# Design review: a minibinder against a Paenibacillus STAS/SEC14 domain

A leucine on one of the target's helices gave this site its character, placing a greasy side chain close to a lysine, a glutamine and an arginine. The target was a STAS/SEC14 domain-containing protein from Paenibacillus, possibly a single domain of it, and the binder was an 80-residue helical miniprotein.

Target sequence: MSTANVLDKQKRIIEIKWIGLPKPEEVDRLTERVLLLRSEFSSPTFKVLVDMRESLVFSKESQARLVEHQRQLRDSGMSHAAIITQKALTTMQLKRSAREAGNDTESHFENADEALGFLQSQA

Starting binder: SKYLQKKYKKKQKKVLEAALSQVTSEEKKAQLRELHNIFLDEVDDVYEGDGAHDPDGEKEAYAQMILNNYKSMAQTIINQ

The predicted pose of the binder on its target:
């Protein structure tokens, strides 16, 4: 079951972990969860660590919801997203969704410590 | 080409059949079939899409990469 939690309140980092084969309604649920967590920050921006290491792949239906997920996070102030992914196809699906959403916030990493360090170095 | 598209979809079906023979859980079988449908769509996108999936024009190389990922993810489900 995919999850979202505040990873660092002071640096305004929310962690999203995608797990298995996320269904469209699970993507929507995670969007609502992230927006709820984001609402606790007083700053106009926030950052997201996206852990894809336990996900397999997204269906076309889930990818459509992922595009809307990215649009909603951007509209709510997502300034940087650090993606941890080690699978070529999953990386391609995320890049496709980001292009369609007009989401230019993503940086891709294979190493979790590098991804977190990148986010911690941003304002 | 439709020949290469059909070739890779046939290879994916053989992977599914082998994977289904290795599991008894109906939940795992359902996951394997869902995975198969997703990967069929990915192959279709390579050969029927607008080129966003194969920016270098290397359609067979992309189809092979998709097949390799499918084999790996099917094994992950088997091993759960």
């Amino acid at each position: 079951m995919s999850t979202a939690n505040v990873l660092d309140k002071q640096k305004r980092i929310i962690e999203i972990k995608w797990i298995g084969l996320p269904k469209p309604e699970e993507v929507d649920r995670l969007t609502e969860r992230v927006l709820l967590l984001r609402s606790e920050f007083s700053s106009p921006t926030f950052k997201v660590l996206v852990d894809m290491r336990e996900s397999l792949v997204f269906s076309k239906e889930s990818q459509a919801r992922l595009v809307e997920h990215q649009r909603q996070l951007r509209d709510s102030g997502m300034s940087h997203a650090a993606i941890i992914t080690q699978k070529a196809l999953t990386t391609m699906q995320l890049k496709r969704s980001a292009r369609e959403a007009g989401n230019d916030t993503e940086s891709h990493f294979e190493n979790a410590d590098e991804a977190l360090g990148f986010l911690q170095s941003q304002a | 080409s439709k020949y290469l598209q059909k070739k890779y979809k046939k290879k994916q079906k053989k992977v599914l059949e082998a994977a289904l023979s290795q599991v008894t859980s109906e939940e795992k079988k359902a996951q394997l079939r869902e995975l198969h449908n997703i990967f069929l769509d990915e192959v279709d996108d390579v050969y029927e899409g607008d080129g966003a999936h194969d920016p270098d024009g290397e359609k067979e190389a992309y189809a092979q990469m998709i097949l390799n990922n499918y084999k790996s993810m099917a094994q992950t489900i088997i091993n759960q």

Every structure and outcome here was computed, and none was measured in a lab.

The binder began with its second and third helices against the target. These met the target's Leu89, Gln93 and Arg96 on a helix, a loop running from Leu56 to Ser59, and the nearby Leu21, Lys60 and Lys87. Each candidate was made from and compared with the current lead, initially the starting design. All swaps refer to the binder.

## 1. I66V+N69E

On the binder's third helix, Ile66 grazed the target's Leu89 and Asn69 rested against it. Carrying I66V+N69E, the binder was predicted to attach about as firmly as before, so the lead stood. Glu69 still met Leu89, while the shorter Val66 fell out of reach. That faint contact apparently mattered little, unless the swaps offset each other.

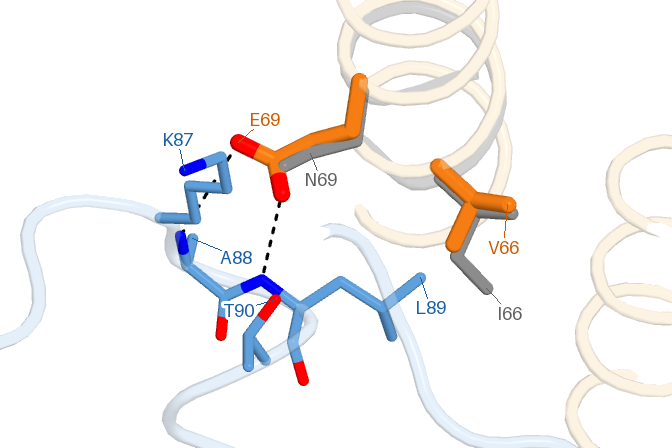
I66V+N69E beside the target's Lys87, Ala88, Leu89 and Thr90, with old side chains gray, new ones orange and target residues blue. Here and below, any dashes link polar atoms that lie close in one sampled model; some don't hold up in repeat predictions, and the text doesn't count them.

## 2. E42Q

Glu42, on the binder's second helix, lay against the target's Leu89, hydrogen-bonded to Gln93 and formed a salt bridge with Arg96. With E42Q, the complex was expected to form far less readily, and the swap was dropped. No reliable pose emerged. Glutamine keeps glutamate's size but lacks its charge, suggesting that the carboxylate facing Arg96 was what counted.

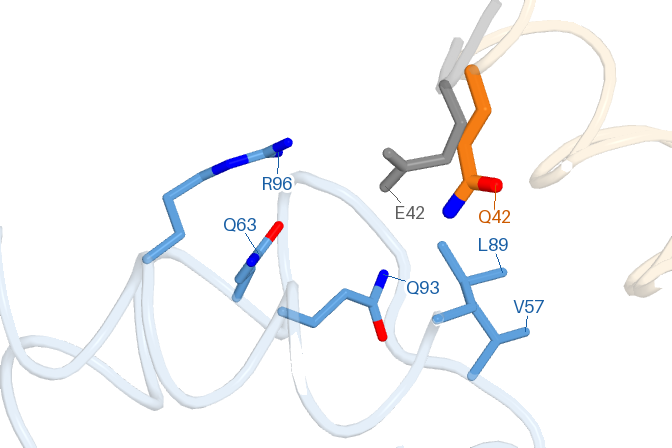
E42Q with the target's Gln63, Leu89, Gln93 and Arg96.

## 3. Y62L+N69Q

The binder's Tyr62, on the third helix, had no lasting hold on the target, while Asn69 met the target's Leu89. The predicted call on Y62L+N69Q was enhanced binding, and it became the current lead. Leu62 reached the target's Met92 and Gln69 stayed against Leu89, although the binder's Thr76 slipped off the target's Leu56. New hydrophobic contact or glutamine's longer reach could have helped, but neither swap was tested alone.

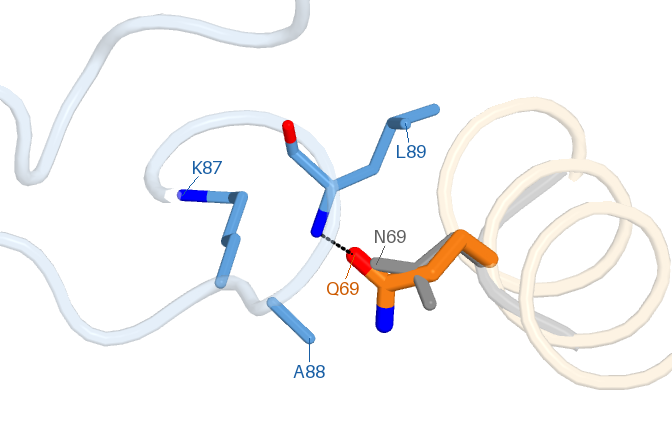
N69Q beside the target's Lys87, Ala88 and Leu89.

## 4. F39W+E42K

On the second helix, the binder's Phe39 lay across the target's Val57 and Leu89. Glu42 kept its earlier partners and now also hydrogen-bonded to the target's Gln63. Carrying F39W+E42K, the binder was severely impaired in predicted binding relative to the lead, and the pair was discarded. Its placement was too uncertain to read contacts from. Lysine may have repelled the target's Arg96, and tryptophan may have crowded the hydrophobic patch.

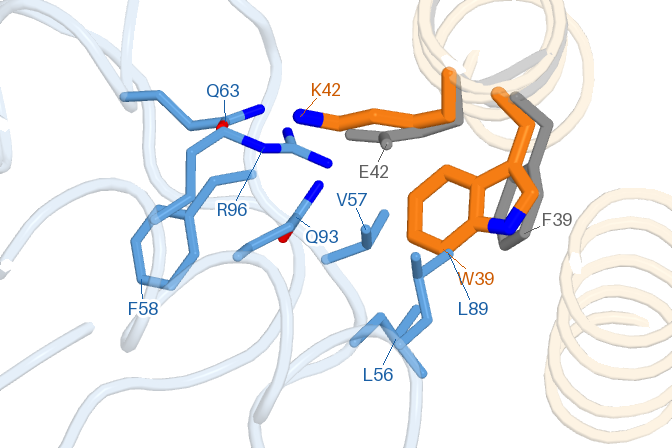
F39W+E42K laid onto the earlier design's pose, with the target's Val57, Gln63, Leu89, Gln93 and Arg96.

## 5. L35K+I77L

The binder's Leu35, on the second helix, brushed the target's Leu21 and Val57, and Ile77, on the third, leaned on the target's Leu56. On this prediction, L35K+I77L made binding much weaker, and the lead was retained. The candidate found no dependable docking position. A charge beside hydrophobic residues was a plausible cause, though the reshaped side chain at 77 could have contributed.

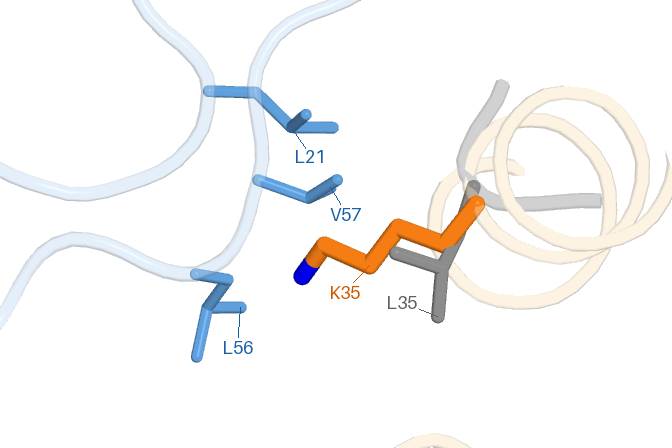
L35K near the target's Leu21, Leu56 and Val57.

## 6. Q69L+M73S

Gln69 sat against the target's Leu89, and Met73, a turn further along the binder's third helix, covered the target's Leu56 and Val57. Against the current lead, Q69L+M73S likely lost heavily on binding and was set aside. Leu69 still met Leu89, but Ser73 only skimmed Leu56. Serine probably gave up methionine's contact without offering anything in return, while leucine removed a side chain able to hydrogen-bond.

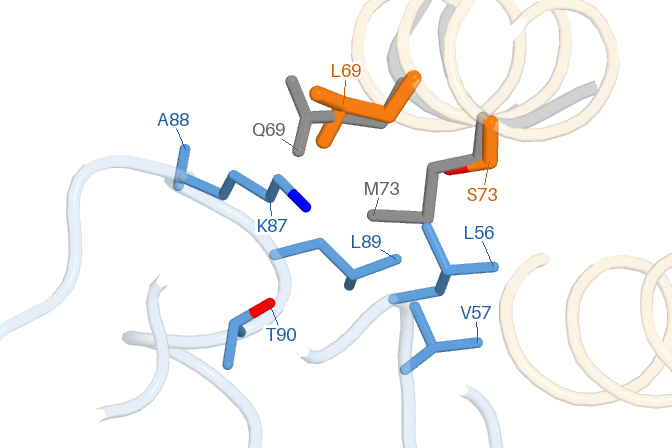
Q69L+M73S with the target's Leu56, Val57, Lys87 and Leu89.

## 7. F39M

The binder's Phe39 spanned the target's Val57 and Leu89. Carrying F39M, the binder was predicted to attach more firmly, and this candidate took the lead. Met39 kept both partners, and the binder's Ile66 settled against Leu89. This lone swap earned the credit, perhaps because a flexible hydrophobic chain fitted the patch better than a rigid ring.

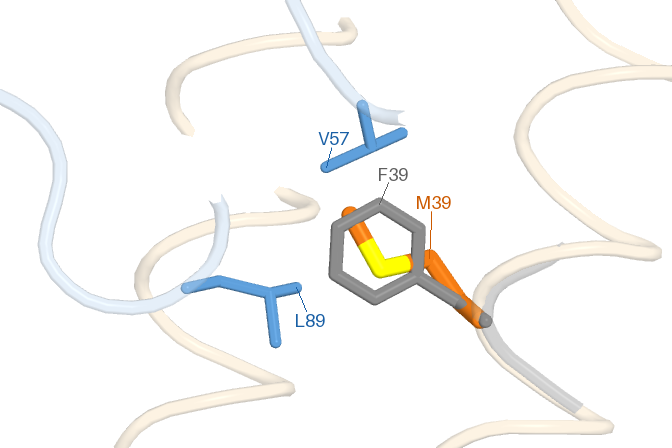
F39M with the target's Val57 and Leu89.

## 8. P55S

Pro55 lay in the loop between the binder's second and third helices, clear of the target. With P55S, the complex was expected to form about as readily, leaving the lead in place. Ser55 also stayed clear, so proline's rigidity seemed unnecessary here.

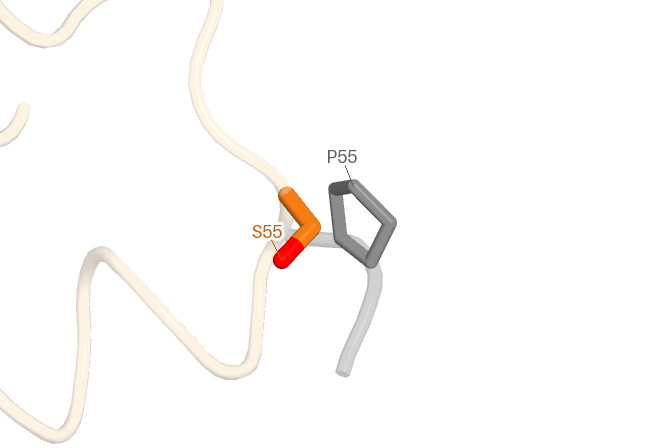
P55S, with no target residue close enough to draw.

## 9. Y47F

Tyr47, on the binder's second helix, had no regular partner on the target. The predicted call on Y47F was essentially no effect on binding, and it was not adopted. Phe47 found no partner either, and the lost hydroxyl had apparently done nothing for the interface.

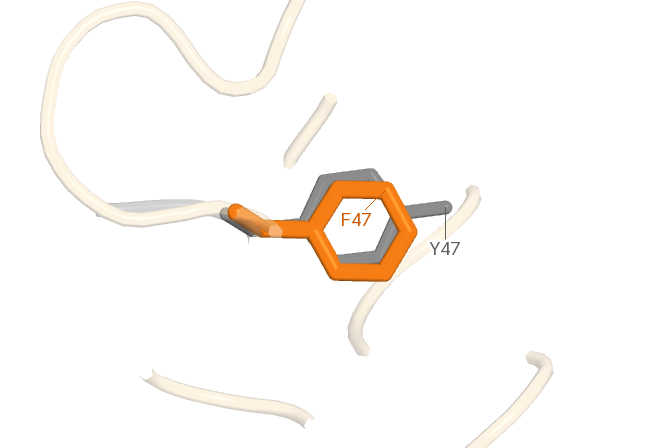
Y47F, with no target residue within drawing range.

## 10. A52D

The binder's Ala52 sat in the same loop as Pro55, off the interface. Carrying A52D, the binder was roughly unchanged in predicted binding, so the lead stayed. Asp52 engaged nothing on the target, suggesting that extra negative charge was of little use without a partner.

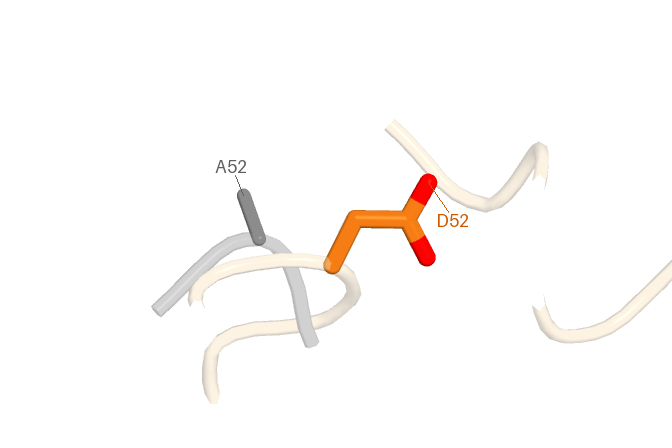
A52D, with no target residue near enough to show.

## 11. E42P+D45Y

The binder's Glu42 engaged the target's Leu89, Gln93 and Arg96, and Asp45, a turn away, paired with the target's Lys60. On this prediction, E42P+D45Y made binding far weaker, and it was rejected. Neither new residue held on to the target. The binder's Met65 and Ile66 also left Leu89, and Gln69 lost a hydrogen bond to the backbone of the target's Ala88. Removing the acids probably loosened the interface, and proline may have distorted the helix.

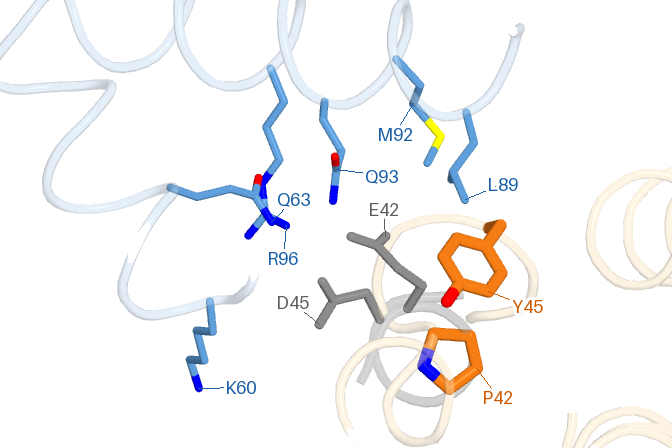
E42P+D45Y with the target's Lys60, Leu89, Gln93 and Arg96.

## 12. L62M+Q69Y

The binder's Leu62 touched the target's Met92, while Gln69 rested on the target's Leu89 and hydrogen-bonded to the backbone of Ala88 and Leu89. Against the current lead, L62M+Q69Y likely lost on binding and went no further.

Met62 kept Met92. Tyr69 spread over Lys87, Ala88 and Leu89 but retained only the Ala88 hydrogen bond. The binder's Met65, Ile66 and Met73 lost contact with the target's Ala88, Leu89 and Lys87, respectively, so the ring may have gained its surface at its neighbors' expense.

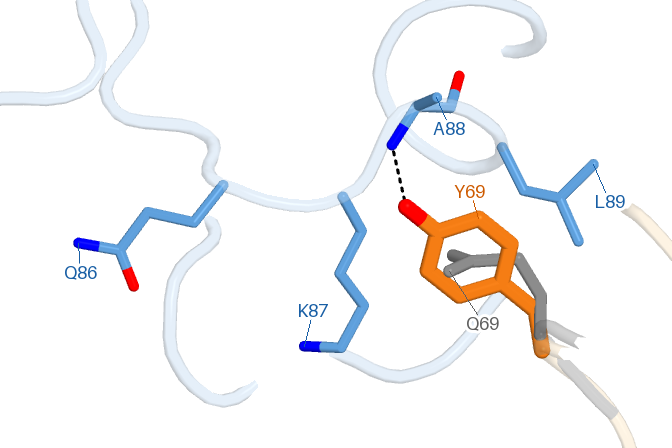
Q69Y beside the target's Gln86, Lys87, Ala88 and Leu89.

## 13. D54L+K71I

Neither the binder's loop residue Asp54 nor its third-helix Lys71 engaged the target. Carrying D54L+K71I, the binder was predicted to attach with much the same firmness, and the lead held. Both new hydrophobic side chains stayed off the interface. A salt bridge appeared between the binder's Asp50 and the target's Arg96, without evident benefit.

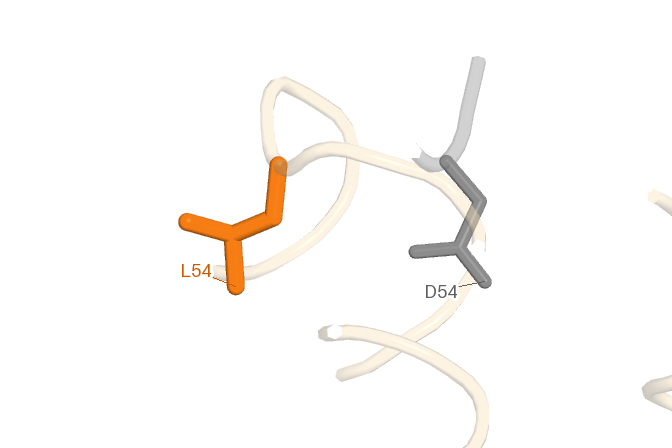
D54L, with the old binder laid onto the new pose and no target residue close enough to draw.

## 14. G57D+M73D

Gly57, at the start of the binder's third helix, made no sustained target contact. Met73 lay against the target's Leu56, Val57 and Lys87. With G57D+M73D, the complex was expected to form more readily, and this became the current lead.

Asp73 kept Leu56 and formed a salt bridge with Lys87. The binder's Gln69 gained a hydrogen bond to the target's Thr90, while Asp45 let go of the target's Lys60. The new charge pair was the likeliest explanation, since the binder's Asp57 stayed off the target, but the swaps were not separated.

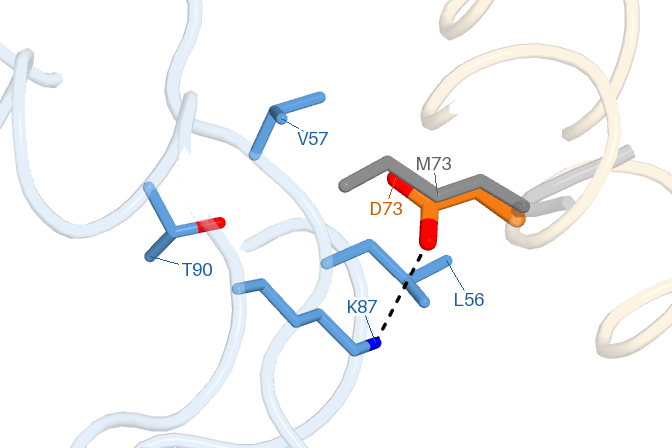
M73D with the target's Leu56, Val57, Lys87 and Thr90.

## 15. Q69K+D73Y

The binder's Gln69 touched the target's Lys87 and Leu89 and hydrogen-bonded to Thr90 and the Leu89 backbone. Asp73 met the target's Leu56 and paired with Lys87. The predicted call on Q69K+D73Y was sharply reduced binding, and the lead was kept.

Lys69 retained only its contact with Leu89. Tyr73 covered Leu56, Val57 and Lys87 and hydrogen-bonded to the Leu56 backbone, but the binder's Ile66 and Thr76 lost Leu89 and Leu56, respectively. The ring's added contact apparently could not replace the salt bridge and glutamine's hydrogen bonds.

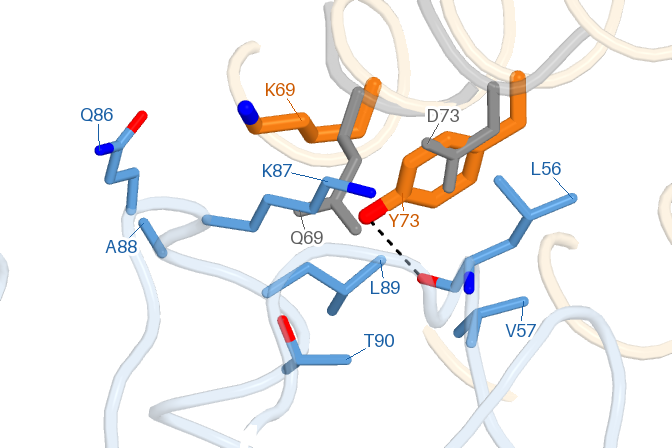
Q69K+D73Y with the target's Leu56, Val57, Lys87, Leu89 and Thr90.

## 16. Y3K+H53D

The binder's Tyr3, on the first helix, was off the interface. So was its loop residue His53, which had met the target's Arg96 in the starting design. Carrying Y3K+H53D, the binder was about level with the lead in predicted binding, and the pair was not kept. Neither replacement engaged the target, so the early histidine contact seemed dispensable by this stage.

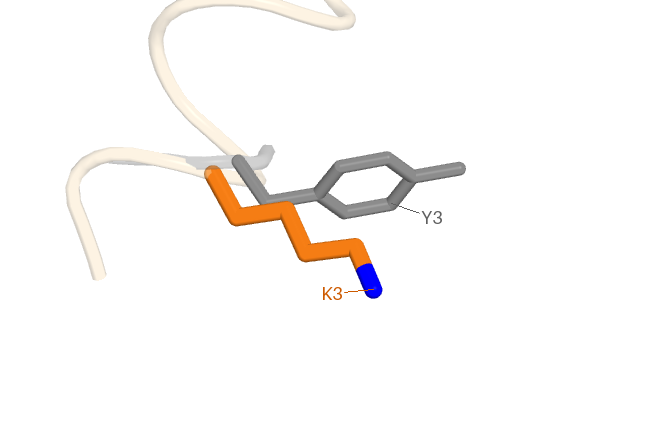
Y3K, with no target residue close enough to appear.

## 17. E42R+I77A

The binder's Glu42 linked the target's Gln63, Leu89, Gln93 and Arg96, and Ile77 rested on the target's Leu56. On this prediction, E42R+I77A made binding weaker, and it was passed over.

Arg42 instead hydrogen-bonded to the backbone of the target's Phe58, and Ala77 only grazed Leu56. The binder's Ile38, Met39 and Asp41 lost the target's Phe58, Leu89 and Lys60, respectively. New links joined the binder's Gln31 to Leu21, Asp45 to Lys60 and Asp73 to the target's Val57 backbone. This rearrangement may have cushioned the loss of the Glu42 salt bridge.

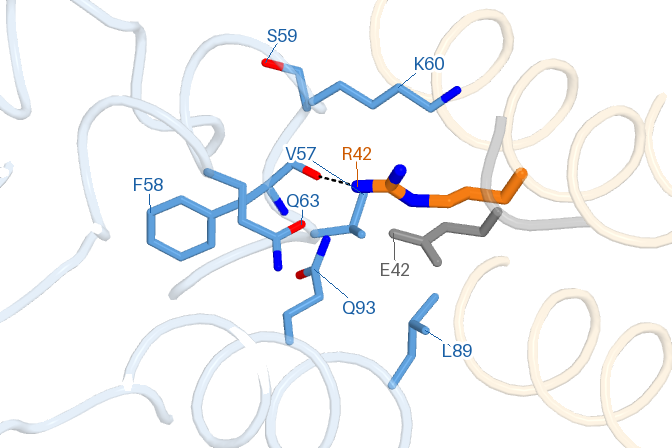
E42R with the target's Phe58, Lys60, Gln63, Leu89 and Gln93.

## 18. E42V+I66L

The binder's Glu42 and Ile66 both touched the target's Leu89, with Glu42 also bonding to Gln63, Gln93 and Arg96. Against the current lead, E42V+I66L likely lost by a wide margin on binding and was dropped.

Val42 and Leu66 both met Leu89, but the polar bonds at 42 vanished. The binder's Met39, Met65 and Gln69 also lost the target's Val57, Leu89 and Thr90, respectively. Hydrophobic contact seemed a poor substitute for the carboxylate, though Leu66 may have shared the blame.

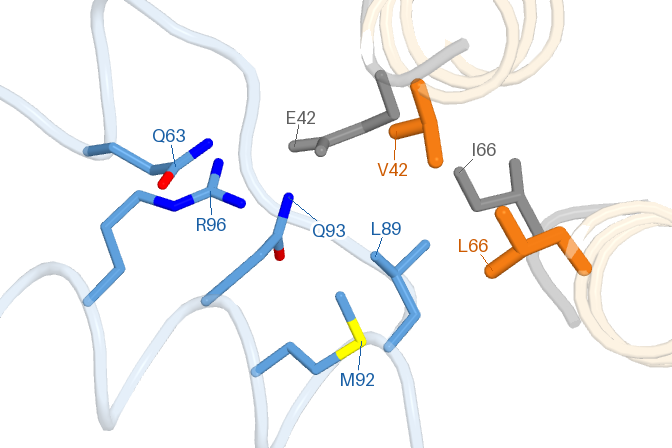
E42V+I66L with the target's Gln63, Leu89, Met92, Gln93 and Arg96.

## The best design and what the target wants

Candidate 14 was the best overall, carrying F39M+G57D+Y62L+N69Q+M73D. It was predicted to bind far better than the starting design, with a confidently modelled interface.

Final binder: SKYLQKKYKKKQKKVLEAALSQVTSEEKKAQLRELHNIMLDEVDDVYEGDGAHDPDDEKEALAQMILNQYKSDAQTIINQ

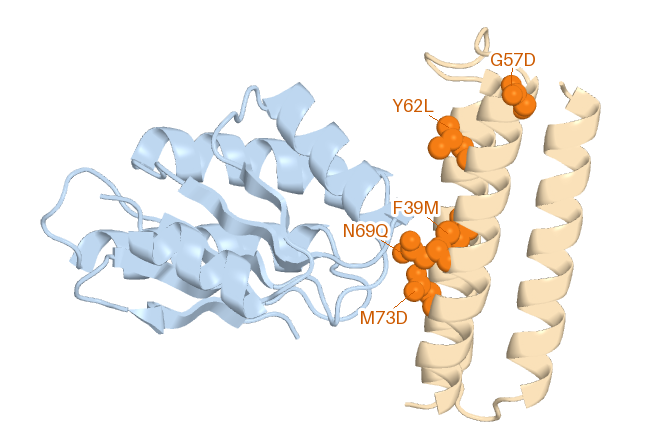
The whole final complex, with the target pale blue, the binder pale orange and side chains that differ from the start as orange spheres.

The predictions favored glutamate at binder position 42 above all, facing the target's Arg96, Gln63 and Gln93. Every candidate that replaced it fell behind, even with glutamine as the only swap. In the final model, the binder's Asp45 also paired with Arg96. A second charge pair, from binder Asp73 to target Lys87, was favored too, as was binder Gln69, whose amide reached the target's Thr90 and Leu89 backbone. Both arrived alongside other swaps, so their individual worth was less certain.

Around these polar contacts, the predictions favored hydrophobic side chains of moderate size. The binder's Met39, Met65 and Ile66 surrounded the target's Leu89, with methionine preferred to phenylalanine at 39. Binder Leu35, Ile38 and Ile77 covered target Leu21, the Val57 to Ser59 stretch and Leu56, respectively. Leu62's contact with the target's Met92 did not persist in the final model.

Beyond keeping Glu42, the predictions argued for avoiding tryptophan at binder position 39, lysine at 35, leucine, tyrosine or lysine at 69, and serine or tyrosine at 73, although each was seen only in a paired swap. Swaps confined to positions off the interface (3, 47, 52 to 55 and 71) left predicted binding about where it was.